The target was a bacterial DUF4258 domain-containing protein.

Target sequence: MQYFFSEHVFRRMAERSFSPNTIKEVIQNGKTIKEYPDDTPYPSRLILGYDGNRPIHVVSAYDQDDDMEYIITVYEPDTQLWTSDFTKRRN

Starting nanobody (VHH), numbered sequentially along the chain: QLQLVESGGGLVQAGGSMRLSCAASRNIDFMSVGWHRQAPGKQRELVAKILFVRTDYADSVKGRFTISRDNTKNTVYLQMNSLKVEDTAVYYCAAFDYEEDRTYWGQGTQVTVSS

Modelled complex:
């Protein structure tokens, strides 16, 4: 498994103190809370994980041909926009 | 909020080439960006899509059209070669923001291919 970190993701990591290992941990062991099965060229998913008590959302796409995980974006979910378990958007 | 502005459309002879641009008002390098087109009396259809370095094309344009992006300019391009009358349509840029779960659309640019 290889991981692709875009310049956007690196900027977000620096701004919010996310390490590459934390993001990989979320992809490997986190909870998939939304899927985008129609994304092309490869389907993507929104994954919830934690760095200690800190919730993290990772959006990634898996390229099965190259065994590559493309990290699309990473962010800490806003409690004003997400339910208290961080799995659903508030209405 | 995100503004997308298409440019580069116009009149071109069949067999010719044209390059469309989609300029974004902010960074879109984490977004899925695509070109769609709508001919008179037809449904809007996906033409090309790009996410990072991965691209996908409608069968009708494979080998003739190339989508690309320049993230330093927040711009996505559609290079159209070997144009056919059937390519006549309004071409729309669309970007999907995974954080907002939202699609943004441009206003469109007319491409007319004459025989």
């Amino acid at each position: 498994m290889q991981y692709f970190f875009s310049e956007h993701v690196f900027r977000r990591m620096a701004e919010r103190s996310f390490s590459p290992n934390t993001i990989k941990e979320v992809i490997q062991n986190g909870k998939t809370i939304k899927e985008y099965p129609d994304d092309t060229p490869y389907p993507s998913r929104l994954i919830l994980g934690y760095d200690g008590n800190r919730p993290i959302h990772v959006v990634s796409a898996y390229d099965q041909d190259d065994d590559m995980e493309y990290i699309i974006t990473v962010y800490e979910p806003d409690t004003q926009l997400w339910t208290s378990d961080f799995t659903k958007r508030r209405n | 909020q995100l503004q997308l502005v298409e440019s580069g459309g116009g009149l071109v002879q069949a067999g010719g080439s044209m390059r469309l641009s989609c300029a974004a008002s902010r960074n879109i390098d984490f977004m899925s960006v695509g070109w769609h087109r709508q001919a008179p009396g037809k449904q809007r259809e996906l033409v090309a899509k790009i996410l990072f370095v991965r691209t996908d094309y409608a069968d009708s344009v494979k080998g003739r059209f190339t989508i690309s992006r320049d993230n330093t300019k927040n711009t996505v391009y559609l290079q159209m070669n070997s144009l056919k009358v059937e390519d006549t349509a309004v071409y729309y840029c669309a970007a999907f923001d995974y954080e907002e779960d939202r699609t943004y659309w441009g206003q469109g640019t007319q491409v007319t291919v004459s025989s």

All structures and binding effects described here were predicted by computation, and none was measured.

The first step made the substitution N27W in the binder's CDR1, and the predicted affinity about equalled that of the parent, meaning the best design so far. Both asparagine and tryptophan only grazed target R11, so the larger ring added little to the interface. The starting design remained the parent.

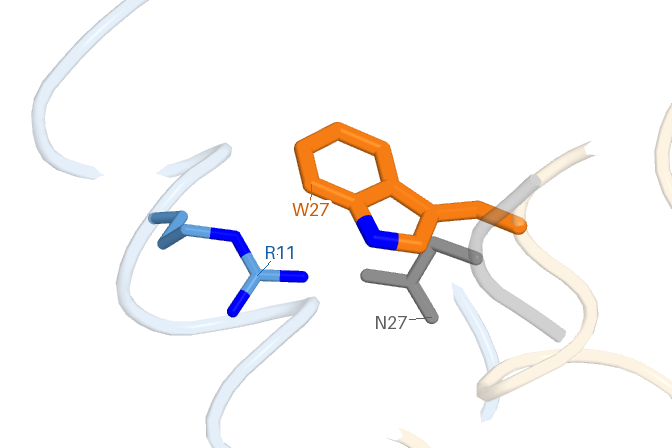
N27W beside target R11, with the old side chain in gray, the new one in orange and target residues in blue. Dashes in these pictures mark polar contacts in a single prediction; the text counts only contacts that most of the models share.

The Y98D variant, altered in CDR3, was predicted to bind far more weakly than the parent. Binder Y98 had lain against target Y36, D39, V59 and I72 and formed a hydrogen bond to D39, whereas the variant could not be placed reliably. A short carboxylate probably suited neither the nonpolar surface nor the nearby negative charge of D39. Y98 was retained.

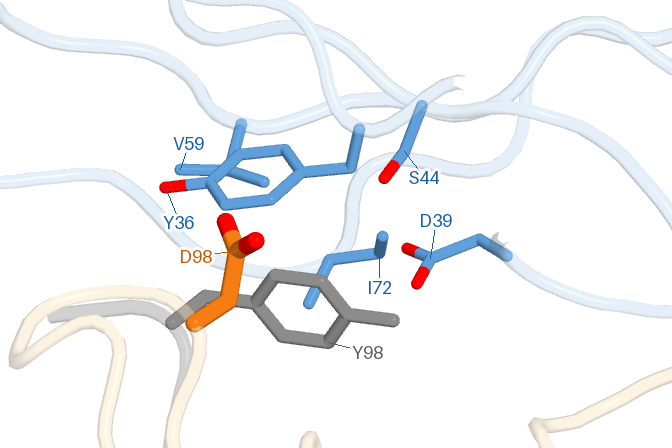
Y98D laid onto the parent's pose, with target Y36, D39, V59 and I72.

Upon F52G in CDR2, the modelled complex formed about as readily as before. The phenylalanine had covered target F4, S6, Y70, I71 and I72, while glycine made no lasting contact. Elsewhere, binder F30 gained target V9, R12 and T73, although binder E99 lost T73 and Y98 no longer rested against target D39. The ring thus appeared dispensable, perhaps because F30 compensated. The substitution was not kept.

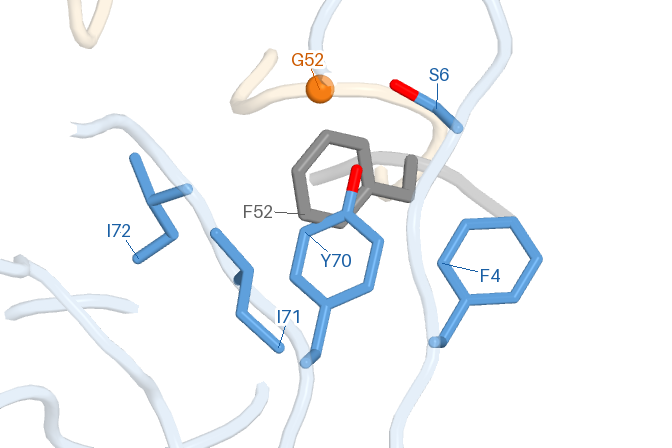
F52G with target F4, S6, Y70, I71 and I72.

The predicted affinity conferred by R54G, in CDR2, exceeded that of the parent. Arginine had contacted target P41, Y42 and Y70 and formed salt bridges with D63 and D66, whereas glycine only brushed P41. Binder V53 now reached P41 and F30 reached target T73, though E99 lost a backbone hydrogen bond to target R89. A smaller, more flexible residue may have let the loop settle in a way that outweighed the salt bridges. This variant became the parent.

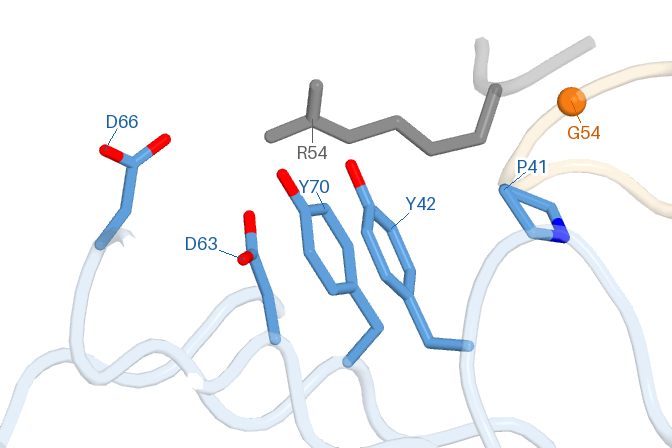
R54G with target P41, Y42, D63, D66 and Y70.

Against this parent, the CDR3 variant E99W was computed to bind far more weakly. Glutamate had formed a salt bridge with target R12 and a hydrogen bond to T73 while lying against T73 and Y75. No dependable binding arrangement emerged with tryptophan, which presumably removed an important charge pairing and added bulk that was hard to accommodate. E99 was retained.

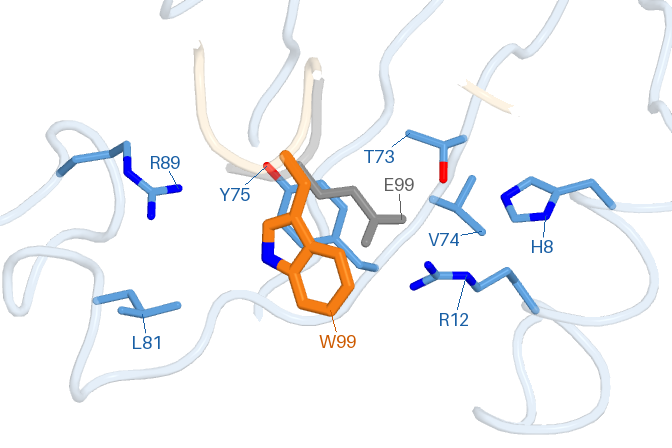
E99W with target H8, R12, T73, Y75 and R89.

With F30Q in CDR1, the complex was predicted to form less readily. Glutamine touched target H8 and T73, as phenylalanine had, but the hydrogen bond from binder E99 to T73 disappeared. A flexible amide may have covered this patch less effectively than a flat aromatic ring. The parent was unchanged.

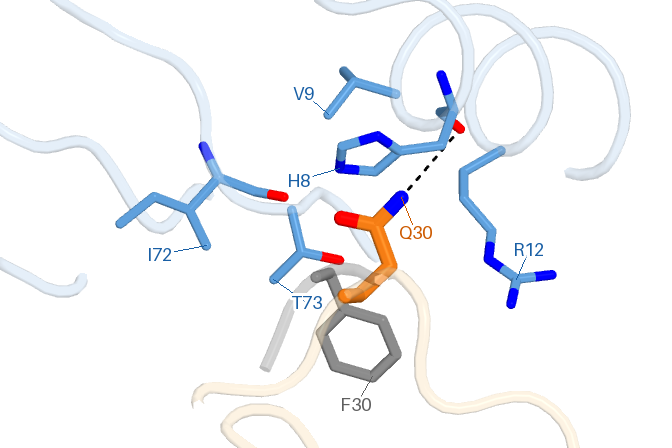
F30Q with target H8, V9, R12, I72 and T73.

The computed affinity of the Y98S variant trailed that of the parent. Serine still met target V59 but gave up Y36, I72 and the hydrogen bond to D39. Among wider shifts, binder D29 left target H8 and approached the like-charged E7, F30 lost target T73, and E99 gained a hydrogen bond to H8. Serine was probably too short to span the site that tyrosine occupied, and it was not carried forward.

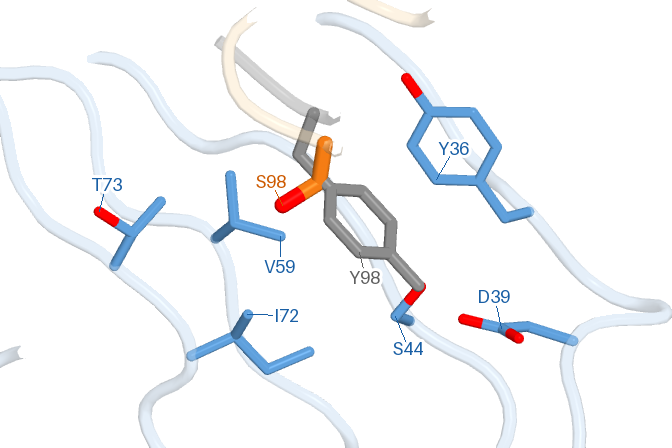
Y98S with target Y36, D39, V59 and I72.

In the next step, the CDR1 variant M31L was predicted to bind more weakly than the parent. Neither side chain contacted the target consistently, so direct contacts did not explain the result. The effect may have passed through loop shape: binder F52 lost target Y70 and E99 lost its hydrogen bond to target T73, although F30 gained target V9 and R12 and E99 gained a backbone hydrogen bond to target W82. M31 was retained.

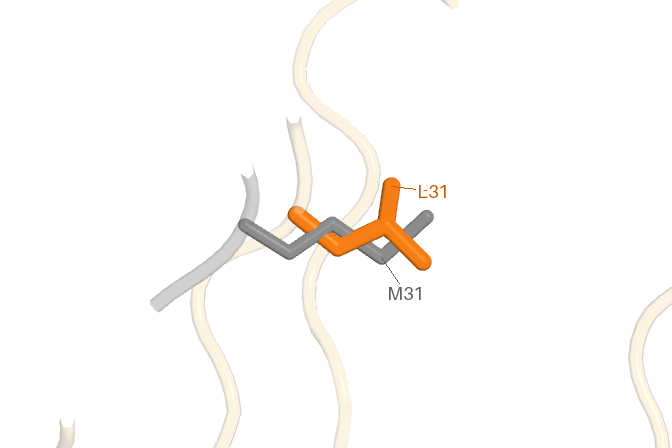
M31L, with no target residue close enough to be drawn.

Upon Y98L, the modelled complex formed far less readily. Leucine preserved contact with target Y36 and V59 but lacked both I72 and the hydrogen bond to D39. Binder K49 paired with D39 instead, F30 moved from target T73 to I72, and D29 and F52 lost target H8 and I71, respectively. Hydrophobic bulk alone apparently could not stand in for tyrosine, and the parent was kept.

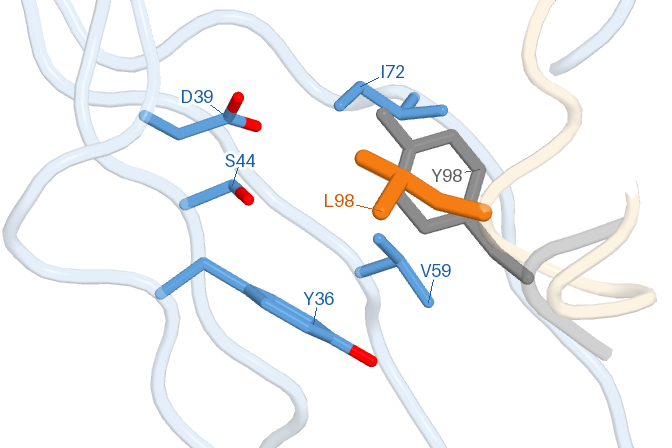
Y98L with target Y36, D39, V59 and I72.

The substitution F30Y conferred a predicted affinity above that of the parent. Tyrosine maintained the contacts of this CDR1 position with target H8 and T73 and extended them to I72. Taken with the glutamine variant, this suggested that an aromatic ring suited the site between the target's helix and strand, and that the added reach of the hydroxyl improved the fit. F30Y was carried forward alongside R54G.

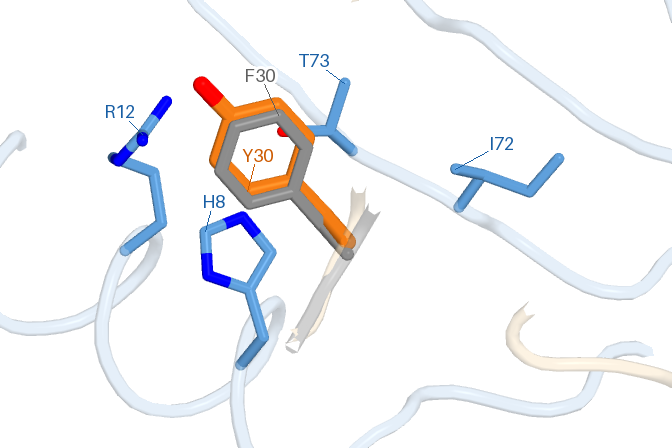
F30Y with target H8, R12, I72 and T73.

Compared with the updated parent, the CDR3 variant D101R was expected to bind more weakly. Aspartate had rested against target K34 and R89 and formed a salt bridge with K34. Arginine instead contacted target Y36 and paired with D39, while binder F96, D56 and F52 lost target Y36, T40 and S6, respectively. Its new partners, and added contacts from binder K49 and L51, apparently did not make up for leaving a basic site suited to an acid. D101 was retained.

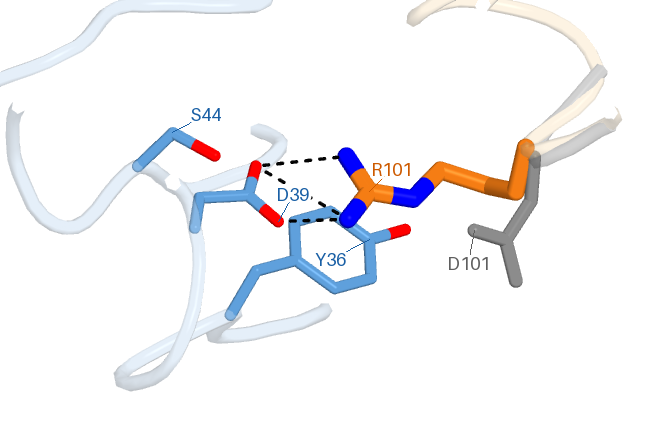
D101R with the parent laid onto the variant's pose, showing target Y36, D39 and S44.

After F96L in CDR3, the complex was predicted to form about as readily as the parent's. Leucine lay against target Y36 just as phenylalanine had, and binder D101 gained a hydrogen bond to the same tyrosine. This contact seemed to be served equally by an aromatic or an aliphatic side chain. The parent kept F96.

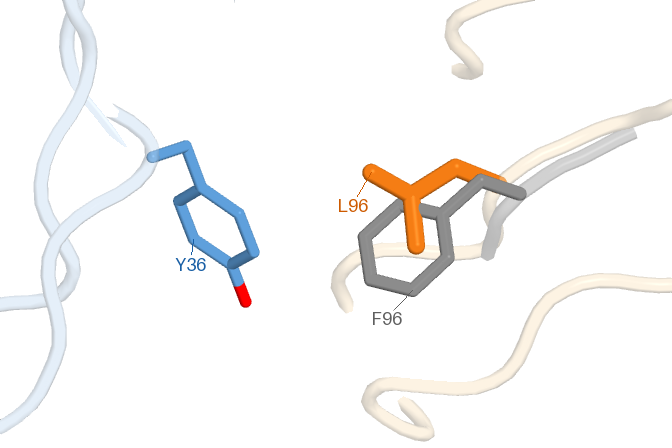
F96L beside target Y36.

The modelled affinity conferred by D29R, in CDR1, roughly matched that of the parent. Aspartate had contacted target H8, hydrogen-bonded to it and formed a salt bridge with R11. Arginine stayed against H8 and paired with target E7, but brought its positive charge close to R11. With both charges available on this surface, one pairing may simply have replaced the other. D29 was retained.

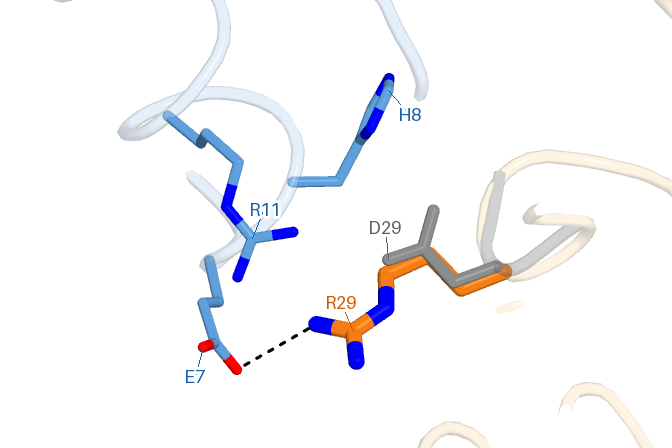
D29R with target E7, H8 and R11.

The F52L variant was predicted to bind more tightly than the parent. Leucine kept the contacts of this CDR2 position with target S6, Y70 and I72 and gave up F4, so no added contact explained the gain. Since glycine had also been tolerated in an earlier parent, the phenyl ring may have carried a steric cost that offset its packing, a cost that leucine avoided. F52L joined R54G and F30Y in the parent.

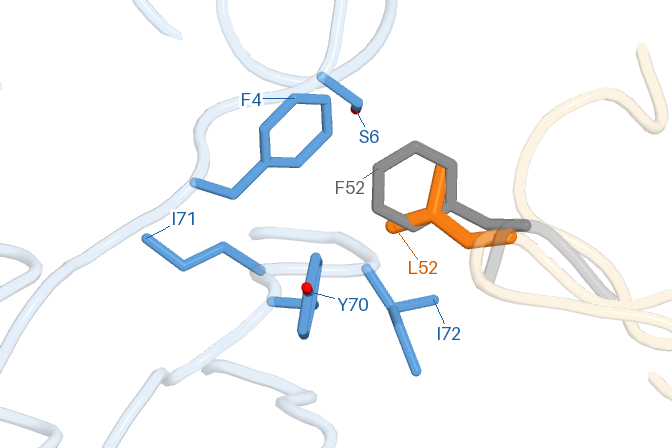
F52L with target F4, S6, Y70, I71 and I72.

Upon D29P, the computed complex formed less readily. Proline still touched target H8 but lost the hydrogen bond to it and the salt bridge with R11, and binder L52 parted from target S6. Unlike arginine, proline offered no replacement charge pairing, and its ring may also have constrained CDR1. The substitution was not kept.

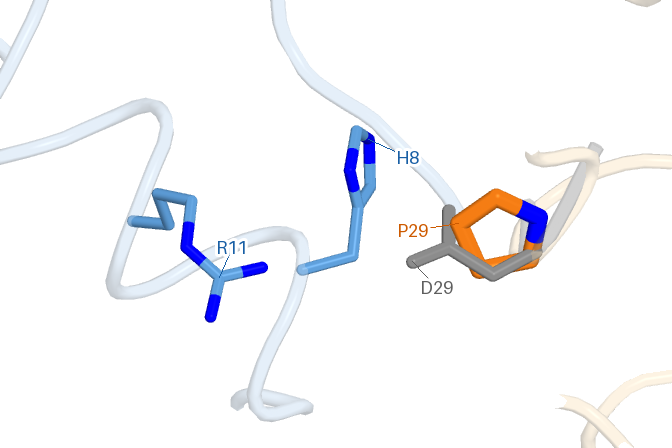
D29P with target H8 and R11.

With V53Y in CDR2, the predicted affinity was about level with that of the parent. Valine had contacted target P41, Y42 and Y70. Tyrosine added T40, A61 and I72, along with a hydrogen bond to the backbone of Y42. The contacts did not explain why this broader footprint brought no benefit, although fitting and desolvating the larger group may have had a cost. V53 was retained.

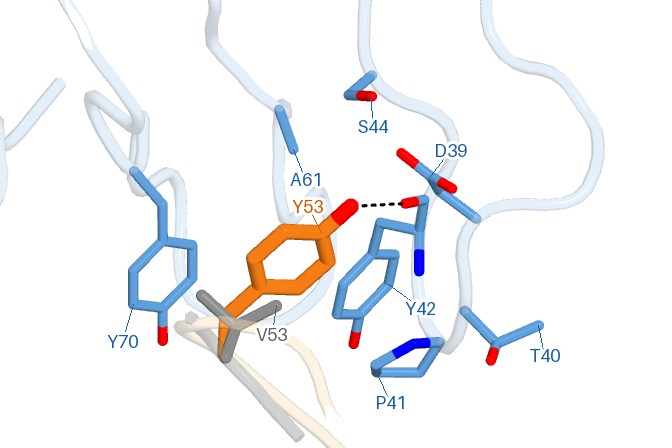
V53Y with target T40, P41, Y42, A61 and Y70.

Relative to the parent, the Y98F variant was predicted to bind far more weakly. Phenylalanine preserved the contacts with target Y36, V59 and I72, but without a hydroxyl it could not hydrogen-bond to D39. Every replacement for Y98 had given up that interaction and ranked lower, which pointed to its importance. The milder penalty with serine might reflect room left for water around D39, although the contacts did not establish this. Y98 was retained.

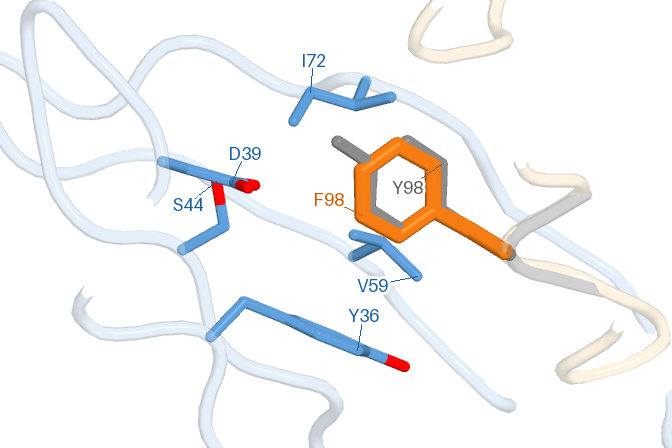
Y98F with target Y36, D39, V59 and I72.

The highest-ranked design in the series carried F30Y, F52L and R54G. It was predicted to bind far more tightly than the starting nanobody, and its interface was modelled with confidence.

Final sequence: QLQLVESGGGLVQAGGSMRLSCAASRNIDYMSVGWHRQAPGKQRELVAKILLVGTDYADSVKGRFTISRDNTKNTVYLQMNSLKVEDTAVYYCAAFDYEEDRTYWGQGTQVTVSS

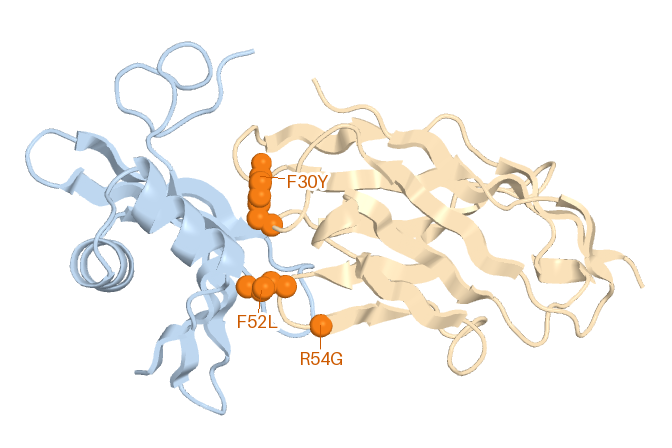
The whole final complex, with the target in pale blue, the binder in pale orange and the side chains that differ from the start as orange spheres.

Overall, the predictions favored a binder anchored through CDR3. Position 98 called for tyrosine, with its ring against target Y36, V59 and I72 and its hydroxyl bonded to D39. Acidic residues were preferred where the binder met basic ones, with E99 paired to target R12 and D101 to target K34, although each was compared with only one alternative. In CDR1, position 30 favored an aromatic ring, best of all tyrosine, against target H8, I72 and T73. Position 29 accepted either aspartate or arginine, each with a salt-bridge partner, and methionine was preferred to leucine at 31. In CDR2, modest size was favored, with leucine at 52 against target S6, Y70 and I72 and glycine at 54. Valine sufficed at 53, and phenylalanine or leucine served at 96 in CDR3.

The predictions argued against replacing binder Y98, even with phenylalanine, and against tryptophan at 99, arginine at 101, glutamine at 30 and proline at 29. They gave no advantage to extra bulk at 27 or 53, and favored keeping the polar pairings of CDR3 intact, with well-fitting side chains around them.